A tyrosine on a helix, with lysines and an arginine for neighbours, was the most distinctive residue of this site on 50S ribosomal protein L7 from Bacillota. The binder was an antibody Fv. All structures and binding outcomes here were computed, and none came from an assay.

Target: MNKQIANLLGLCQRAGKLLTGDALVKNTIKKDKALLVLLATDASERTKKEFYRMAQVNEITVYEIGTKVDFGWAVGKSQRAAVVVTDENFSRGIIELIERGEA

Starting design: VH: EVQLVESGGGLVQPGGSLRLSCAASGFKDSNNNMHWVRQATGKGLEWVSGITGIPFTEYPDSVKGRFTISRENAKNSLYLQMNSLRAGDTAVYYCAREEHPISPNEQLSEVWGQGTTVTVSS VL: DIQMTQSPSTLSASVGDRVTITCRASQSVDKYLAWYQQKPGKAPKLLIYKASRLASGVPSRFSGSGSGTEFTLTISSLQPDDFATYYCKQTYNLRTFGQGTKVEIK

Co-folded model of the target and the binder:
Amino acid sequence: MNKQIANLLGLCQRAGKLLTGDALVKNTIKKDKALLVLLATDASERTKKEFYRMAQVNEITVYEIGTKVDFGWAVGKSQRAAVVVTDENFSRGIIELIERGEA
Amino acid sequence: EVQLVESGGGLVQPGGSLRLSCAASGFKDSNNNMHWVRQATGKGLEWVSGITGIPFTEYPDSVKGRFTISRENAKNSLYLQMNSLRAGDTAVYYCAREEHPISPNEQLSEVWGQGTTVTVSS
Amino acid sequence: DIQMTQSPSTLSASVGDRVTITCRASQSVDKYLAWYQQKPGKAPKLLIYKASRLASGVPSRFSGSGSGTEFTLTISSLQPDDFATYYCKQTYNLRTFGQGTKVEIK
């Protein structure tokens, strides 16, 4: 995971704007509070398909970045397959860093 | 100011192949969902394929196995490879792009091209 | 595939009228239904998504309601710009359009 992205996720977590846990992430998506979904690249194909479909029907932006270990470190917990961002400024900042690496 | 322009339509015989292109301008974001939708003359709309910004693709049964959607992010381009074409595939083909909101105050919008015509005739 | 049936097929109305179009799904699509407007020779335009949410730049006289299998598009006071064909589309599993409803001047 890019160091700038990892640092921004850490700031997002401390601000209370980064949520994790399958049930909490799915509920946040359903309540239209999710602005950005991030999936670990080493998550199972079943897990990826489930979150992509849920995000697709709810029209939420999704990126695959980092690993489950990276997300665990960002939130100060064990490995996590997915995290959701609920804040506009953090979402824009993370997307800009990801897209810059893709250009 | 985002614009989509379809190309690659034309006249083709049954059983033939054709590749449609959709060029995007006015943005560089590679992640928004894109779709192909067709409309036969005097008929309703039919969704024929979708692709996410990462590799998940979907098709209705009417075209599954014959059509392949793809994207080339470096060129901001969407493609539809159409094989084993039939008379029933004759239509105007539109590409469309979803613009997902990033702000709680933003609303969903979509950008559509003007369409390209495919005619399948013996 | 989930089938979408619109009614009526054609509707005649005058400027100022309240117009209601219905859409029925062959199985539940939850809230995942969109409405589109299309004028002759033009690409469709998104009006409503998630059953009741207004798309960007769409006038507030348009509204949507429903969930599950029954959905309604309402135009509270028809304007000259609103004479067009309207389509519903489910987005729950794949995507399926209804057959369309043409709104004509009376």

Binder residues are marked VH or VL and numbered sequentially along each chain, not by an antibody scheme. Each trial was made on the baseline, meaning the best design up to that point.

## Trial 1: VH F56Q + VH H100V

VH F56, in CDR-H2, lay against the target's K49 and that tyrosine, Y52, while VH H100, in CDR-H3, rested on target E59. With both replaced, predicted binding was sharply reduced, and the model could not place the antibody reliably. Losing flat rings at separate parts of the site may have cost too much packing, but the effects could not be separated.

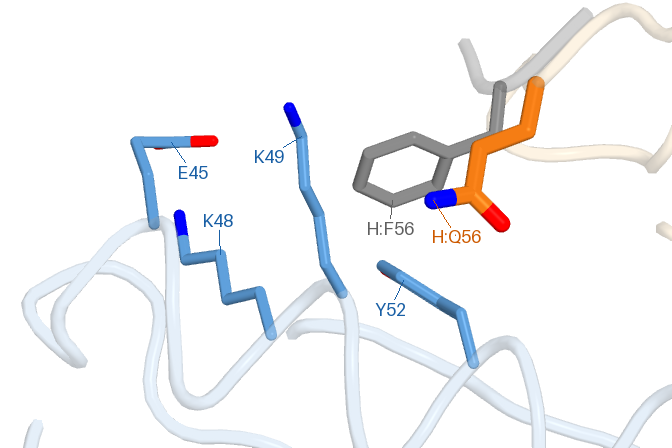
VH F56Q beside target K49 and Y52, with the old side chain gray, the new one orange and target residues blue. The close-ups each come from a single predicted structure, whose polar contacts are dashed; a bond that most other predictions lack is treated as absent in the text.

## Trial 2: VH D29H + VL N93D

VH D29, in CDR-H1, sat near the like-charged target E99, and VL N93, in CDR-L3, hydrogen-bonded to target R53. Predicted binding was essentially unchanged. The histidine settled against target I95, while the new aspartate found no lasting partner. Relief from repulsion may have offset the lost hydrogen bond, or neither mattered much.

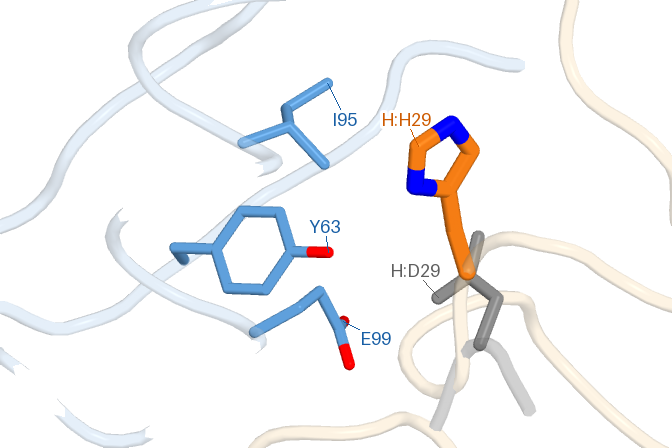
VH D29H with target Y63, I95 and E99.

## Trial 3: VH I102P

VH I102, in CDR-H3, leaned on R92 and I95 in a target helix. The proline variant was predicted to bind far more weakly, and no dependable complex emerged. Proline reaches less far than isoleucine and restricts the backbone, so it probably disturbed the loop's fit against the helix.

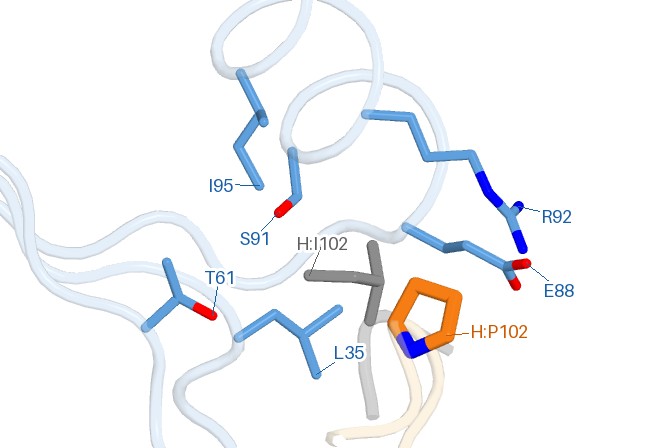
VH I102P near target S91, R92 and I95.

## Trial 4: VH F56S + VH I102F

These changes took away the VH F56 ring that met target K49 and Y52, and put a ring in place of VH I102, which touched target R92 and I95. Predicted affinity was much lower, and the binding orientation was uncertain. Serine may have been too small, phenylalanine too bulky, or both.

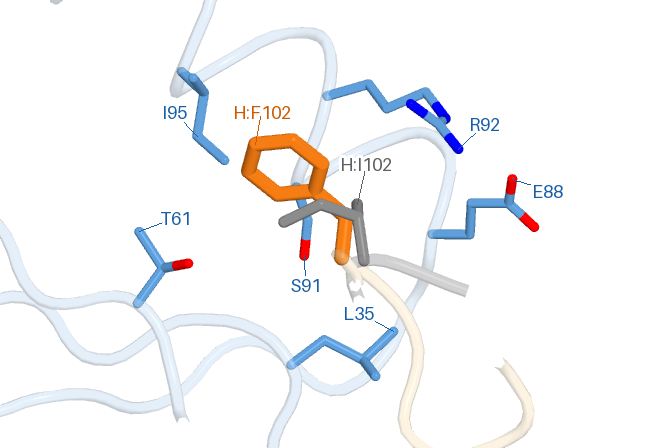
VH I102F laid onto the earlier design's pose, with target L35, R92 and I95.

## Trial 5: VH D29Y + VH F56Y

Tyrosines replaced VH D29, the acid near target E99, and VH F56, the ring against target K49 and Y52. Predicted binding was improved, and the pair entered the baseline.

VH Y29 lay against target I95. VH Y56 kept the contact with target Y52, touched K48 and hydrogen-bonded to E45. Tyrosine plausibly suited this spot because its ring could cover an aromatic neighbour and a lysine's carbon chain while its hydroxyl met polar groups. Neither change could take the credit alone, and histidine at VH 29 had also reached target I95 without a net gain.

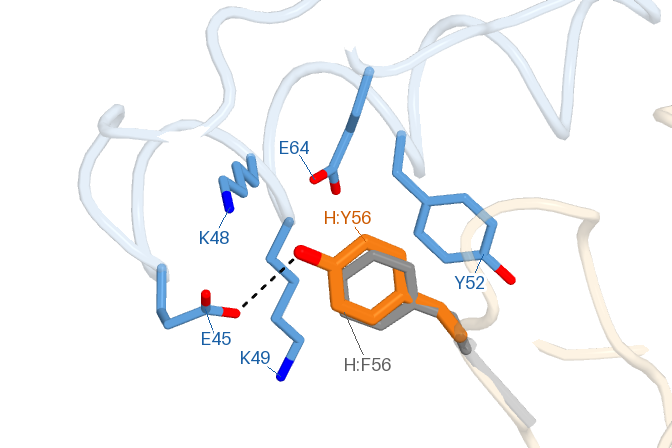
VH F56Y among target E45, K48, K49 and Y52.

## Trial 6: VH S30G + VH P104A

VH S30 hydrogen-bonded to target E99 through both side chain and backbone, and VH P104 touched L35 on a target strand. Trimming both left predicted affinity about where it was. The glycine and alanine only grazed those partners, suggesting that neither original contact contributed much. The baseline was kept.

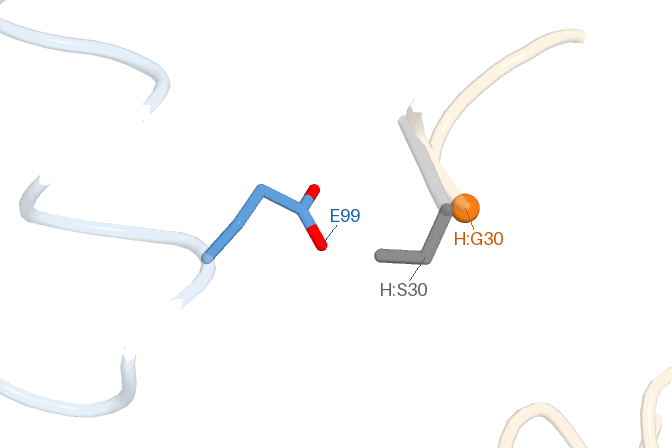
VH S30G next to target E99.

## Trial 7: VH M34S + VH E98Q + VH P104L

VH M34 had no regular contact with the target, VH E98 just brushed target E59, and VH P104 sat against target L35. This variant was predicted to bind more tightly, so all three changes were carried forward.

VH S34 still made no consistent contact, but VH Q98 hydrogen-bonded to target E59, and VH L104 spanned target K33 and L35. An amide can donate a hydrogen bond where an acid would repel, and leucine offers a longer nonpolar reach than proline. Either could have helped, though this trial did not separate them.

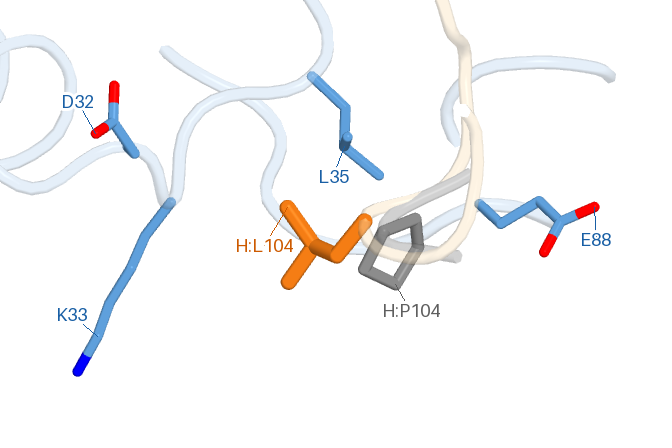
VH P104L with target D32, K33, L35 and E88.

## Trial 8: VH I102P + VH S103E

In this baseline, VH I102 contacted target R92, and VH S103 lay against target E88 and hydrogen-bonded to it. The double change lowered predicted affinity.

The proline moved over to target E59 and I60, and the glutamate pressed against the like-charged E88. Some contacts formed elsewhere, but VH N31 and VH Y56 lost their hydrogen bonds to target V62 and E45. A displaced CDR-H3, consistent with trial 3, and charge repulsion were both plausible causes.

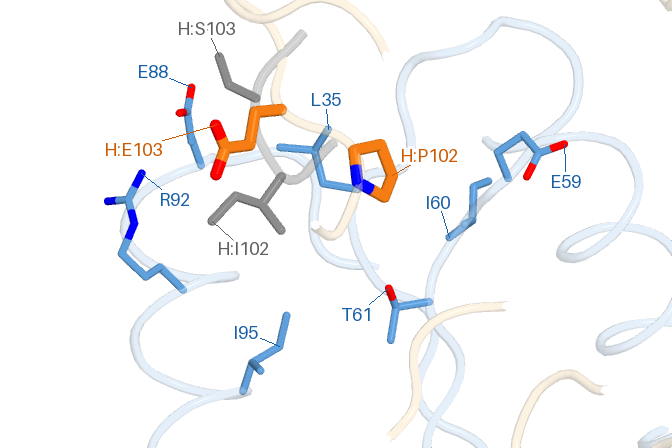
VH I102P + VH S103E with target E59, I60, E88 and R92.

## Trial 9: VL Y92F

VL Y92, in CDR-L3, hydrogen-bonded to target R53 through its backbone. Removing the hydroxyl made no real difference to predicted binding. Phenylalanine kept the same backbone bond, so the hydroxyl appeared dispensable. The tyrosine stayed in the baseline.

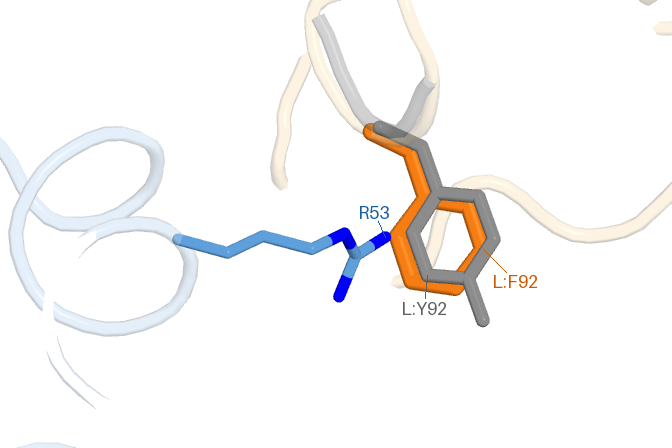
VL Y92F beside target R53.

## Trial 10: VH N33L + VL Y32L + VL R53N

VH N33 lightly touched target Q56 and E59. VL Y32 covered target V57 and N58 and hydrogen-bonded to the latter, while VL R53 formed a salt bridge with target D32. Predicted binding fell steeply.

VH L33 rested on target Q56, VL L32 retained only target V57, and VL N53 no longer engaged the target. The added nonpolar contact probably could not make up for the lost polar ones, though no single change could be blamed.

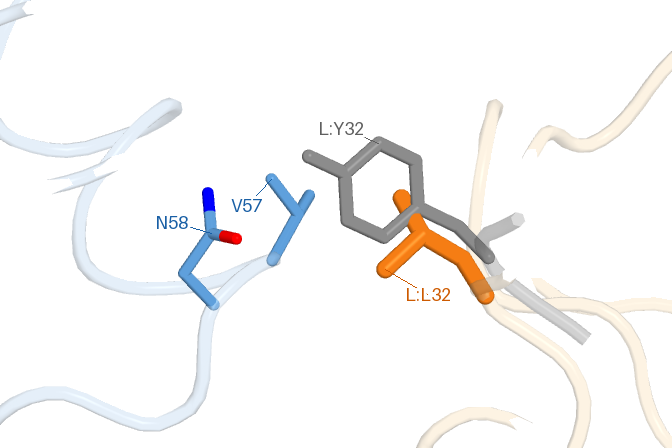
VL Y32L with target V57 and N58.

## Trial 11: VH Q98E

This restored the starting glutamate in place of VH Q98, which hydrogen-bonded to target E59. The reversion was predicted to bind more weakly. The glutamate made only glancing contact with E59, and VH Y56 lost its bond to target E45. As a lone change, it supported a share for glutamine in the gain of trial 7, most likely by replacing an acid facing an acid with a hydrogen-bond donor.

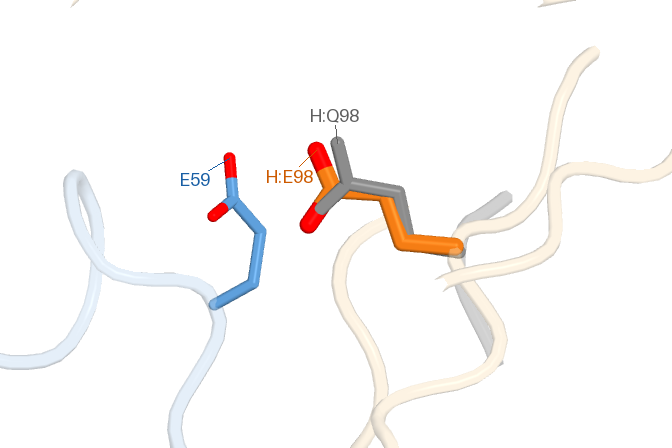
VH Q98E facing target E59.

## Trial 12: VH N31K + VH E58H + VH S103Q

VH N31 hydrogen-bonded to the backbone of target V62, touched Y63 and used its own backbone to bond to E99. VH E58 skimmed target Q56, and VH S103 hydrogen-bonded to target E88. A large drop in predicted affinity followed, and the model settled on no trustworthy arrangement. Lysine may have been too long to meet the strand backbone as asparagine did, but the other changes were also suspects.

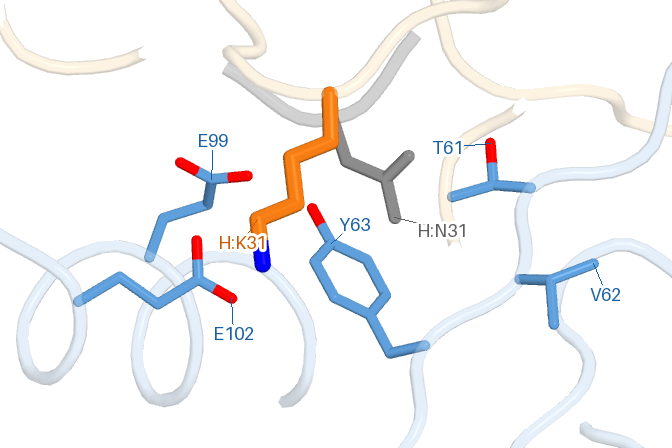
VH N31K laid onto the earlier design's pose, near target V62, Y63 and E99.

## Trial 13: VL K50N

VL K50, in CDR-L2, formed a salt bridge with target D32, lay along target N58 and hydrogen-bonded to its backbone. This one change greatly reduced predicted binding.

The asparagine was left with a faint touch on target V57, and VL R53 stopped resting against target D32. Lysine apparently supplied both the length to cross N58 and the positive charge to pair with the acidic loop, and a short, neutral amide offered neither.

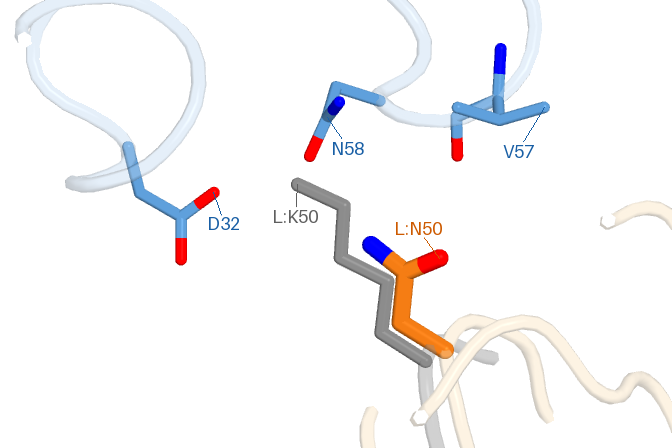
VL K50N with target D32, V57 and N58.

## Trial 14: VH N31D + VL R95E

Acids replaced VH N31, which engaged target V62, Y63 and E99, and VL R95, which hardly reached target Q56. Predicted affinity was lower.

VH D31 lost its hold on the target, although VH N32 took over a bond to the V62 backbone. VL E95 remained as marginal as the arginine. The contacts pointed toward VH 31, where aspartate lacked the amide donor and brought negative charge near target E99, but a cost from the VL charge reversal could not be excluded.

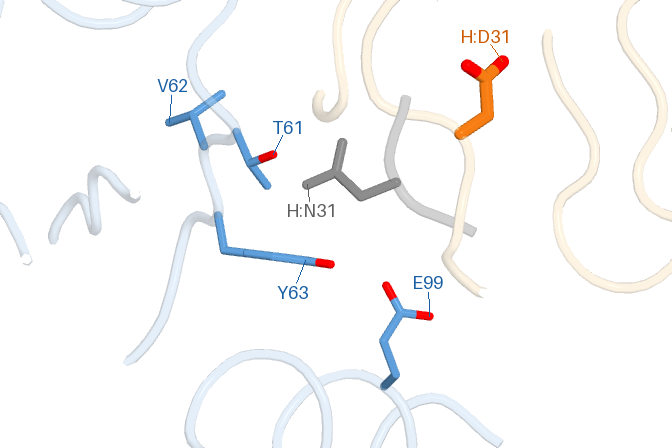
VH N31D near target V62, Y63 and E99.

## Trial 15: VH S30T + VH I102T + VH S103A

The outgoing residues were VH S30, bonded to target E99, VH I102, against target R92, and VH S103, bonded to target E88. Predicted binding held roughly steady, and the baseline stood.

VH T30 preserved the bonds to E99. VH T102 stayed against R92 and added a hydrogen bond, while VH A103 touched E88 without one. Threonine is branched like isoleucine, which may explain why it was tolerated where variants with proline or phenylalanine fared poorly.

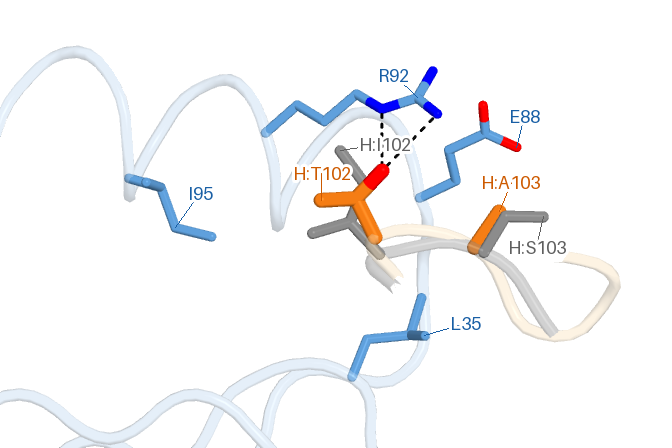
VH I102T + VH S103A with target E88, R92 and I95.

## Trial 16: VH L104D

VH L104 lay across target K33 and L35. With aspartate there, predicted binding was reduced. The new side chain left both and only grazed target D32. VH S103 also lost its bond to target E88, and a new salt bridge from VH E106 to target R92 did not compensate. Since proline and alanine had been tolerated earlier, an acid near D32 may have mattered as much as the lost packing.

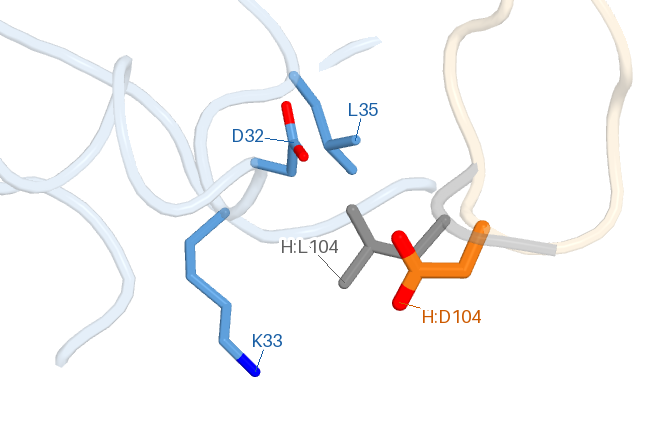
VH L104D beside target D32, K33 and L35.

## Trial 17: VL Y92L

Leucine replaced VL Y92, whose link to target R53 ran through the backbone. Predicted affinity was higher, and the change was kept.

The backbone bond persisted, so local contacts did not explain the gain. Elsewhere, VH N33 gained a hydrogen bond to the backbone of target Q56, VH H100 gained one to target T61, and VL K50 formed a salt bridge with target E59, while VH S103 lost its bond to target E88. Because phenylalanine had been neutral, shedding the ring may have let the antibody seat differently.

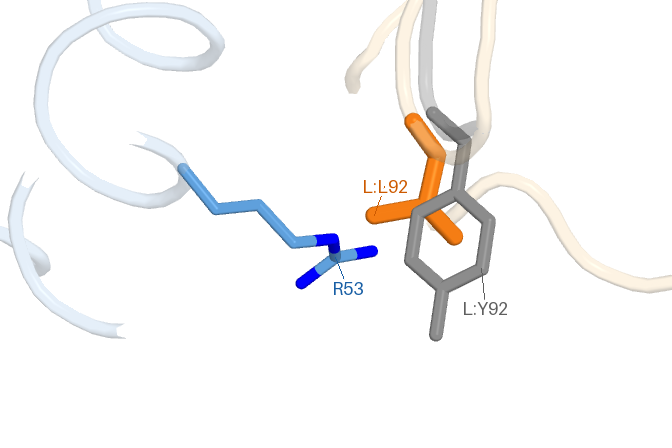
VL Y92L next to target R53.

## The best design and what the target wanted

The best design combined VH D29Y + VH M34S + VH F56Y + VH E98Q + VH P104L + VL Y92L. It was predicted to bind far more tightly than the start, with a confidently modelled interface.

Final design: VH: EVQLVESGGGLVQPGGSLRLSCAASGFKYSNNNSHWVRQATGKGLEWVSGITGIPYTEYPDSVKGRFTISRENAKNSLYLQMNSLRAGDTAVYYCARQEHPISLNEQLSEVWGQGTTVTVSS VL: DIQMTQSPSTLSASVGDRVTITCRASQSVDKYLAWYQQKPGKAPKLLIYKASRLASGVPSRFSGSGSGTEFTLTISSLQPDDFATYYCKQTLNLRTFGQGTKVEIK

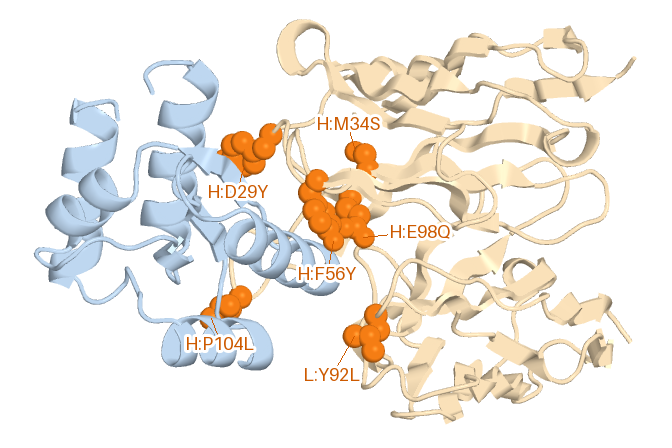
The whole final complex, with the target pale blue, the binder pale orange and side chains that differ from the start as orange spheres.

Single changes gave the firmest guidance. The predictions favored a long, positive side chain at VL 50 for target D32 and N58, and a neutral amide at VH 98 facing target E59. They preferred leucine to aspartate at VH 104, over target K33 and L35, and leucine to an aromatic ring at VL 92. At VH 102, against target R92, they favored isoleucine over proline, with threonine tolerated in combination.

With less certainty, since these changes came in groups, the predictions favored an aromatic at VH 56 against target Y52, tyrosine at VH 29 against target I95, and asparagine at VH 31 for the target strand. They also supported keeping VH H100 by target E59 and VL Y32 over target V57 and N58. Small residues were enough at VH 30 and VH 103.

The main things to avoid, by these predictions, were proline at VH 102, a short neutral residue at VL 50, and acids brought up against the target's own acids, most clearly D32 and E59.